# Substitutions in a nanobody designed against a putative pterin-4-alpha-carbinolamine dehydratase

Target, a putative pterin-4-alpha-carbinolamine dehydratase from an Elusimicrobiota bacterium: MESAQKELSELADLEFTPYHPGSPIPQDEGLSIILDQLGGGWSIDAKRRLVKEFRFKDFREALAFADRVGEFAESVHHHPEITVGWGFAKVSVWTHAIDGLCESDFVFAAKVDALE

Starting binder, numbered sequentially rather than by antibody convention: QVKLEESGGGSVQAGGSLRLSCAASGHTILYNPVGWFRQVPGKEREGVARILAGSSATWYADSVRDRFTISQDNAKNTVYLQMNSLKLEDTAIYYCTLRLSSGGGGRERYDVWGQGTQVTVSS

Predicted structure:
């Protein structure tokens, strides 16, 4: 019997560090590398937001998940957009100060995966 | 092809300091997790510290927090572990690891390991 190895991203273990002026901003190649490390069905949309849709059996479960994401967002002072519908919650996160993505957005996303 | 070379291990008295280095060749460390594990013979490896290279994002095991510091020199493709206030329980073989990924979605993530460097702390 093989042990089930849950492949959560190692990024989820990292300490969340907010963007500040002077922080490195990854170029597209760097973003692609970090996205591969993140995995978990996340993608970068045309507006350079990091997005994922989470699936649930009903609205109640989707809303409960969105609430957990909201509590986490408040704890790190980094806020995504969350869309909730029947059976899904879509999370979209980015760094407003640069209108784009930096490593903190990926650490955020990895920790959101751990809330599911 | 990808190779990690650790150095800086050795013997030191409790309370002392050592600095480990991990030089990578054959692949960039940038935007990949690089870190240190340690193993006492007969026990499982345990994570010590990790950094997402090219960023300031780090992690430390509770047992070493505030005593060990991970850092990087990306121009040299190298990661360091500064170990201060060393204790007897820090005695172990220390391994550098680099987590690489190929293909989209993180489906083929794998670790490259160094050969290890011995750290021995004595009273």
């Amino acid at each position: 019997m093989e042990s089930a190895q849950k492949e959560l991203s190692e990024l989820a273990d990292l300490e969340f560090t907010p963007y500040h002026p002077g922080s490195p901003i990854p170029q597209d190649e760097g973003l692609s590398i970090i996205l591969d490390q993140l995995g978990g069905g996340w993608s970068i949309d045309a507006k350079r937001r990091l997005v994922k849709e989470f699936r649930f059996k009903d609205f109640r479960e989707a809303l409960a998940f969105a609430d957990r994401v909201g509590e986490f967002a408040e704890s790190v002072h980094h806020h995504p957009e969350i869309t909730v519908g029947w059976g899904f919650a879509k999370v979209s996160v980015w760094t407003h100060a640069i209108d784009g993505l930096c490593e903190s957005d990926f650490v955020f996303a990895a920790k959101v995966d751990a809330l599911e | 092809q990808v190779k990690l070379e650790e150095s800086g291990g050795g013997s030191v008295q409790a309370g002392g300091s050592l600095r480990l280095s991990c030089a990578a060749s054959g692949h960039t460390i940038l935007y990949n997790p690089v870190g240190w594990f340690r193993q006492v013979p007969g026990k499982e490896r345990e994570g010590v510290a990790r950094i997402l290279a090219g960023s300031s994002a780090t992690w430390y095991a509770d047992s070493v927090r505030d005593r060990f510091t991970i850092s990087q020199d990306n121009a040299k493709n190298t990661v360091y572990l500064q170990m201060n206030s060393l204790k007897l329980e820090d005695t172990a073989i220390y391994y550098c690891t680099l987590r690489l990924s190929s293909g989209g979605g993180g489906r083929e993530r794998y670790d490259v390991w160094g050969q290890g460097t011995q750290v021995t702390v004595s009273s």

All structures and binding changes here are computed predictions, not experimental observations.

## Trial 1: Y31F and L52F

Binder Y31, in CDR1, rests against target P26, G30, I33 and I34, while L52, in CDR2, meets target L11. When Y31F and L52F are introduced, predicted binding declines.

F52 reaches further hydrophobic target residues, including L14 and V107, but F31 leaves G30 and I33, and binder G106 loses its backbone hydrogen bond to target D36. The new packing may not repay these losses. The starting binder remains the parent sequence.

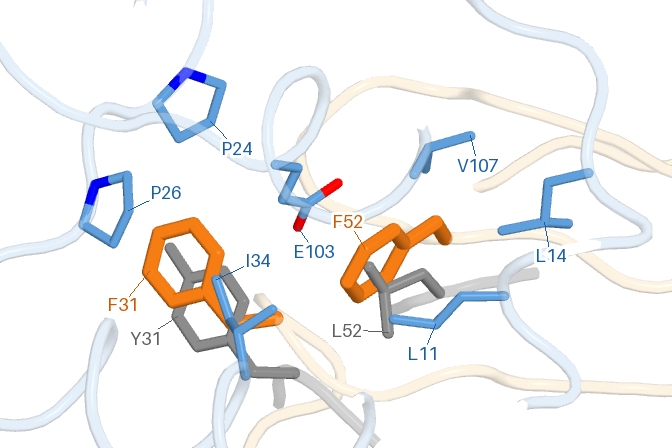
Y31F and L52F near target L11, I34 and E103, with old side chains gray, new ones orange and target residues blue. In every panel, a dashed line is a polar contact in that particular model; only those that persist from model to model count as bonds in the text.

## Trial 2: N32I and S56Y

Binder N32 hydrogen-bonds to target Q37, and S56 grazes target T17 and E103. The N32I/S56Y variant is predicted to engage the target less strongly than the parent sequence.

Isoleucine cannot make that side-chain bond, and Y56 only skims target G22, S23 and P24. In this background, the pair seems to surrender a bond for little packing.

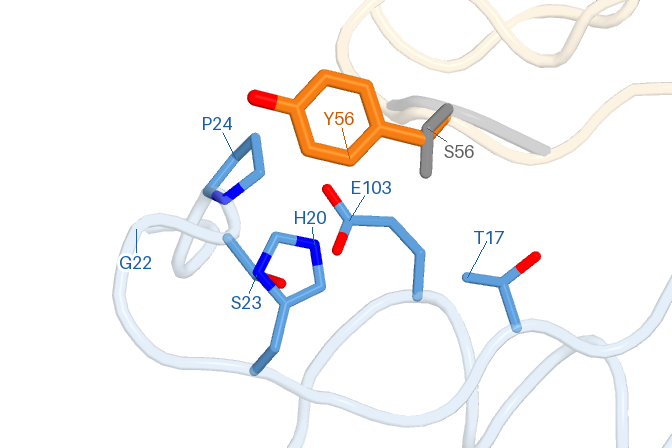
S56Y with target T17, S23 and P24.

## Trial 3: G54R and G103Y

Binder G54 (CDR2) lies lightly against target P24, and G103 (CDR3) against target D36. Following G54R and G103Y, the modelled complex shows severely impaired binding.

No reliable binding arrangement emerges. Large side chains may crowd the interface or restrict loop shapes that glycine permits.

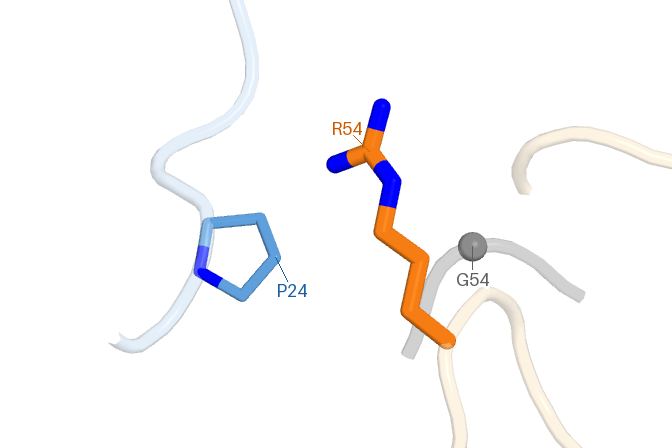
G54R beside target P24.

## Trial 4: R50S, T58L and R99H

Binder R50 forms salt bridges with target E10 and D13, and R99 with E10. T58 pairs backbone to backbone with target E15. With R50S, T58L and R99H, predicted binding falls sharply.

The variant cannot be placed with confidence. Removing two positive charges from an acidic patch is a plausible cause, though T58L may contribute.

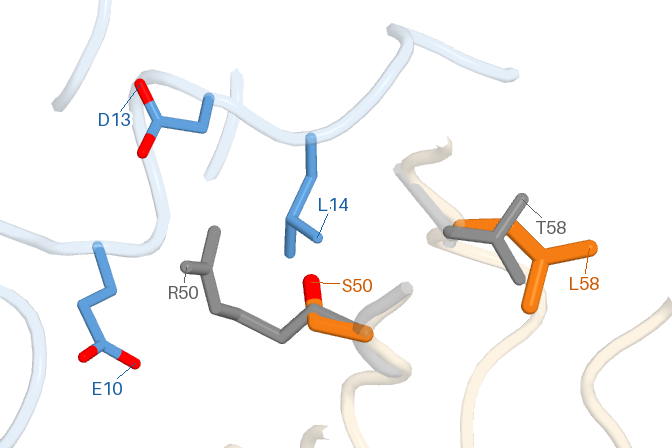
R50S and T58L, laid onto the parent's pose, near target E10, D13 and L14.

## Trial 5: P33I, S56Y and S102F

Binder P33 sits against target Q37, S56 brushes target T17 and E103, and S102 has no consistent partner. The P33I/S56Y/S102F variant is predicted to bind more strongly than the parent sequence.

Binder I33 now meets target E10 and L11, Y56 lies against target H20 and P24, and F102 makes only glancing contact. The backbones of binder G103 and G104 bond to target D36, replacing the G106 bond. Added nonpolar packing and a reseated CDR3 probably help, although no substitution is isolated. All three carry forward.

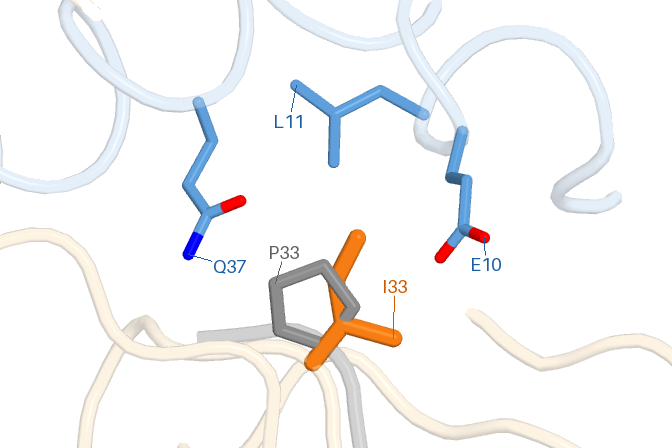
P33I among target E10, L11 and Q37.

## Trial 6: N32I and A57L

Binder N32 again offers its hydrogen bond to target Q37, and A57 touches target L14. Following N32I and A57L, the modelled complex shows improved binding.

L57 extends to target T17 and E103, plausibly filling space that alanine leaves open. I32 contacts little, but the backbone of binder Y31 now bonds to Q37, while R99 loses its own bond there. N32I and S56Y, unfavorable together in trial 2, now both belong to the parent sequence, along with A57L: a substitution's value may depend on its neighbors.

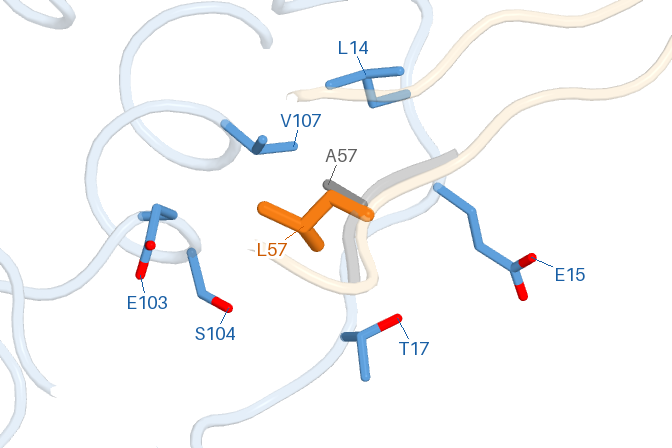
A57L near target L14, T17 and E103.

## Trial 7: S101L and G105T

In CDR3, binder S101 contacts target D36 and Q37, and G105 skims target D36, G39 and G40. When S101L and G105T are introduced, predicted binding holds about steady.

L101 keeps only Q37, and T105 remains as loosely engaged as glycine, so the extra atoms appear to find nothing useful. Neither is retained.

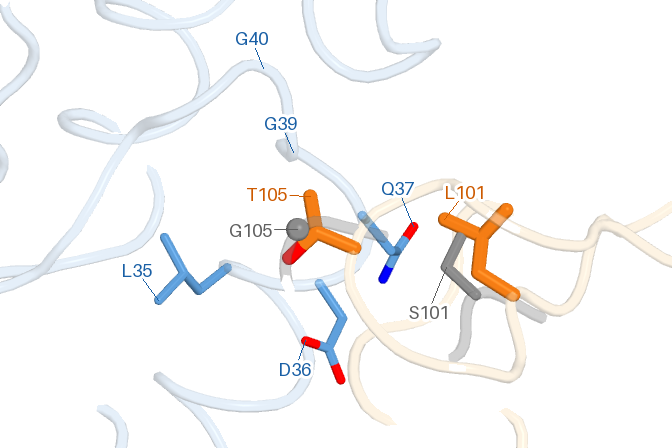
G105T and S101L along target D36, Q37, G39 and G40.

## Trial 8: I32S and S101P

Binder I32 lightly touches target I33 and Q37, while S101 leans on target D36 and Q37. The I32S/S101P variant is expected to bind less strongly than the parent sequence.

S32 only grazes Q37, and P101 exchanges D36 for target I33. These small changes explain little, though proline may constrain CDR3 unfavorably.

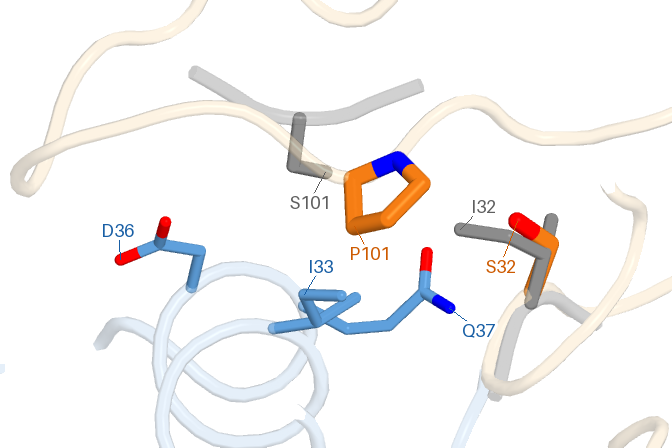
S101P and I32S near target I33, D36 and Q37.

## Trial 9: Y31L, L57F and G105I

Binder Y31 covers target P26, G30, I33 and I34, L57 meets target T17 and E103, and G105 sits loosely by target G39 and G40. Following Y31L, L57F and G105I, the modelled complex shows greatly impaired binding.

F57 adds target L14, F16, S104 and V107, but binder L31 loses P26, I34 and the backbone bond to Q37, and I105 finds no stable partner. Broader contact at one position apparently cannot offset losses elsewhere.

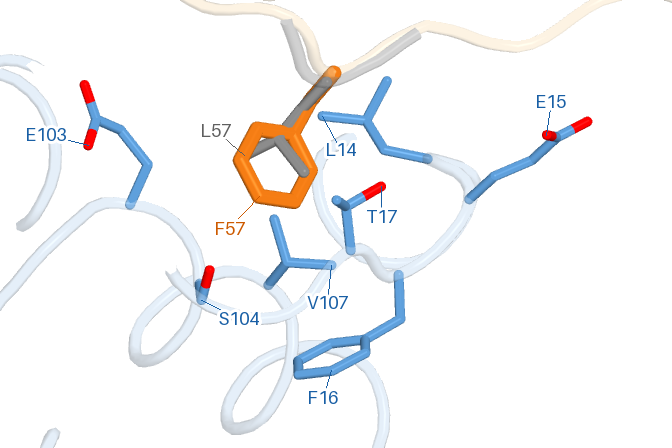
L57F among target L14, F16, T17 and V107.

## Trial 10: Y31L, I32T and G106Y

Binder Y31 spans the target patch from P26 to I34, I32 brushes target I33 and Q37, and G106 brushes target D36 and G39. With Y31L, I32T and G106Y, predicted binding drops steeply.

Binder L31 keeps most of tyrosine's contacts but again loses target P26. T32 hardly reaches Q37, and Y106 has no lasting contact. Both Y31L variants fare badly, suggesting that the ring matters, although neither tests it alone.

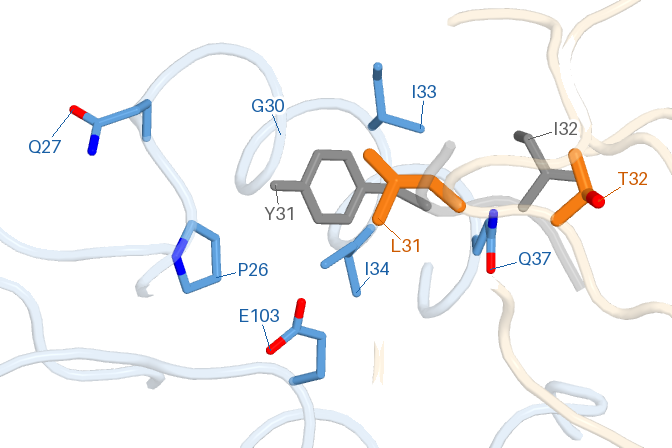
Y31L and I32T near target P26, I34 and Q37.

## Trial 11: I33T, R50N and W59Y

Binder I33 nestles against target E10, L11 and L14. R50 forms a salt bridge with target D13, and W59 covers D13 and L14. The I33T/R50N/W59Y variant is predicted to engage the target less strongly than the parent sequence.

T33 moves to target S9, N50 bonds to the backbone of target L8, and Y59 keeps tryptophan's partners while adding L8. These contacts seem poor replacements for leucine packing and a charge pair.

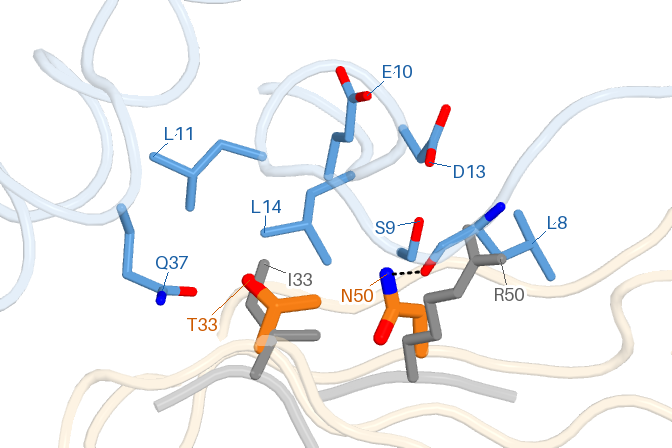
I33T and R50N near target L8, S9, L11 and D13.

## Trial 12: Y31R and I33Y

Binder Y31 and I33 cover largely nonpolar target patches, around I34 and L11 respectively, and both bond to target Q37 through their backbones. Following Y31R and I33Y, predicted binding is severely impaired.

No dependable pose results. Arginine may bring charge to a hydrophobic surface, and tyrosine may be too bulky for isoleucine's place.

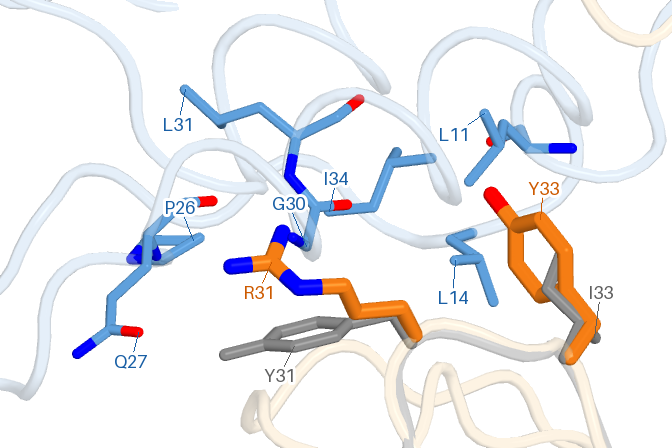
Y31R and I33Y, laid onto the parent's pose, near target L11, L14, P26 and I34.

## Trial 13: G54N, G105S and R109M

Binder G54 grazes target E103, G105 grazes target D36, G39 and G40, and R109 forms a salt bridge with target E7. When G54N, G105S and R109M are introduced, predicted binding declines.

N54 and S105 remain peripheral, and neutral M109 merely brushes target Q37. Binder Y31 and S101 also lose their Q37 interactions. Those losses and the missing salt bridge probably explain the decline.

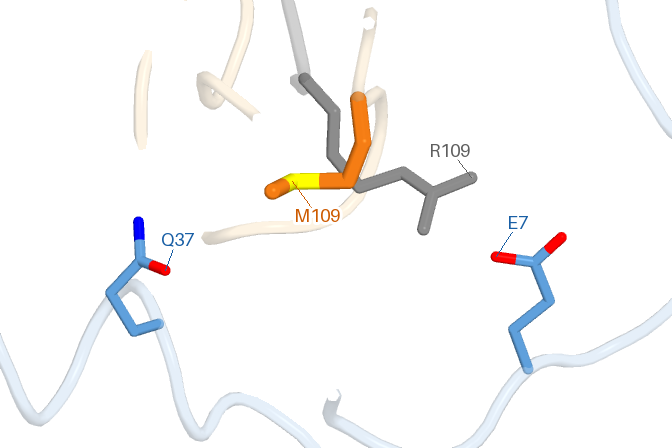
R109M with target E7 and Q37.

## Trial 14: L52N and L57Q

In CDR2, binder L52 contacts target L11 and E103, and L57 contacts target T17 and E103. The L52N/L57Q variant is predicted to bind far less strongly than the parent sequence.

N52 hydrogen-bonds to E103 and Q57 to the backbone of target E15. However, the binder shifts, separating its I33 from target L11 and breaking the salt bridge from R50 to target D13. The leucines may seat the loop in a way that polar amides cannot.

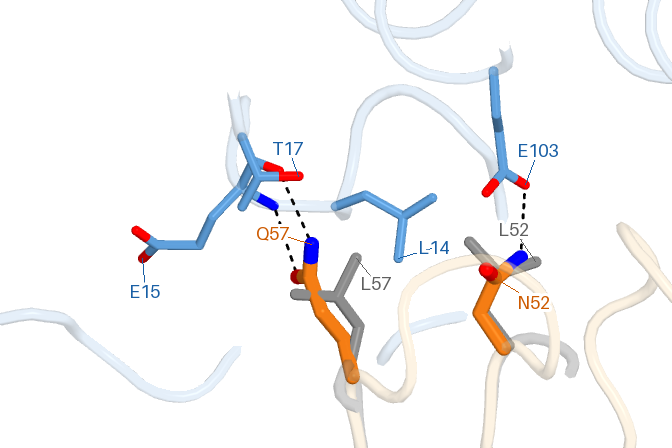
L57Q and L52N near target L14, E15 and E103, with the old binder laid onto the new pose.

## Trial 15: R50K and G105Y

Binder R50 pairs with target D13, and G105 has only faint contact with target D36, G39 and G40. Following R50K and G105Y, the modelled complex shows improved binding.

K50 keeps the positive charge and bridges both target E10 and D13. Y105 lies against target G40 and G41, whose lack of side chains may let a flat ring approach the backbone. Threonine, isoleucine and serine gained no such packing. Either substitution could drive the improvement, and both carry forward.

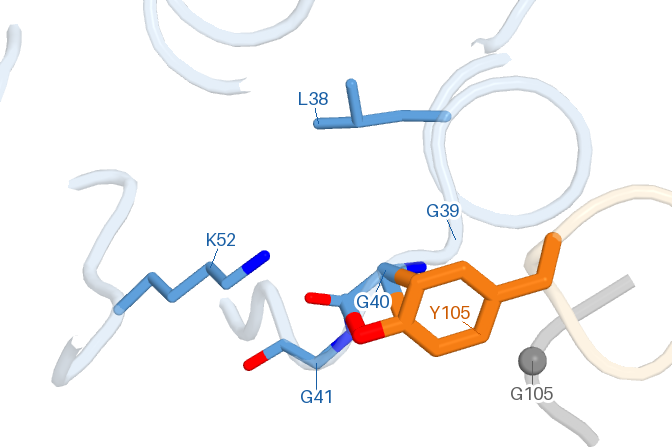
G105Y beside target G39, G40 and G41, with the old binder laid onto the new pose.

## Trial 16: K50R and S101P

Binder K50 bridges target E10 and D13, and S101 rests on target Q37. When K50R and S101P are introduced, predicted binding declines.

R50 reaches only D13, and P101 leaves Q37. Binder I33 also loses target L14, and Y105 loses target G41. Lysine may fit this background better, but S101P also accompanied a decline in trial 8 and could be responsible.

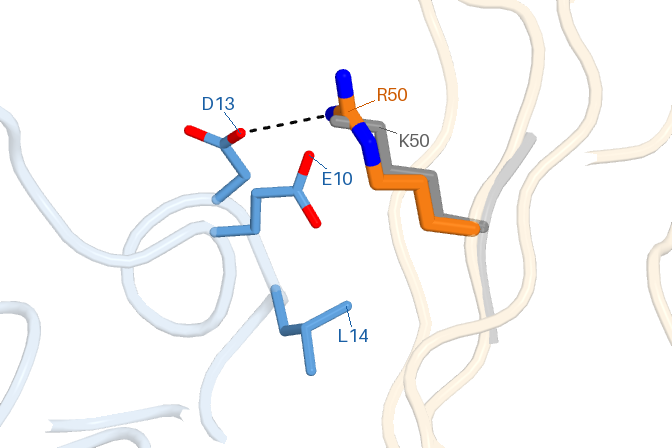
K50R near target E10, D13 and L14.

## What the target favors

The best design overall comes from trial 15 and carries N32I, P33I, R50K, S56Y, A57L, S102F and G105Y. Its interface is confidently modelled, and its predicted binding is far better than the starting binder's.

Final binder: QVKLEESGGGSVQAGGSLRLSCAASGHTILYIIVGWFRQVPGKEREGVAKILAGSYLTWYADSVRDRFTISQDNAKNTVYLQMNSLKLEDTAIYYCTLRLSFGGYGRERYDVWGQGTQVTVSS

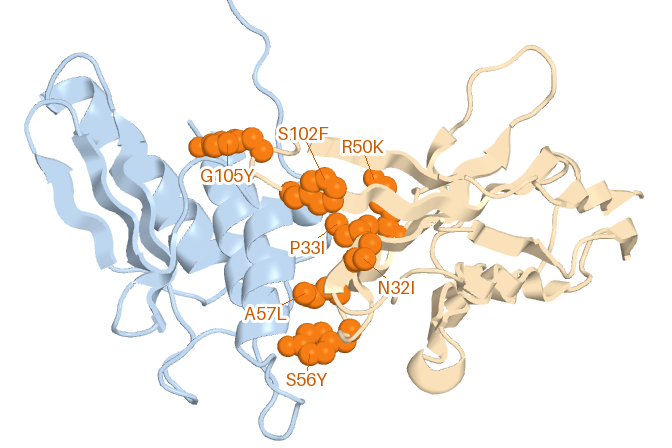
The final complex, with the target pale blue, the binder pale orange and side chains that differ from the start as orange spheres.

Although no substitution is tested alone, the predictions favor nonpolar packing supported by positive charge. In CDR1, they favor tyrosine at 31 over target P26, G30, I33 and I34, and isoleucine at 33 against target L11 and L14, with both backbones bonding to target Q37.

In CDR2, they favor a positive residue at 50, possibly lysine, facing target E10 and D13, and leucines at 52 and 57 beside target E103. Binder Y56 bonds to the backbone of target P18, T58 pairs with that of E15, and W59 covers target D13 and L14. In CDR3, they favor keeping R99 near target E10 and S101 on Q37, with tyrosine at 105 over target G40 and G41.

The predictions argue against removing positive charges near the target's acidic residues, making the hydrophobic contacts polar, replacing Y31, or placing proline at 101. Bulky replacements for binder G54, G103 and G106 also warrant caution.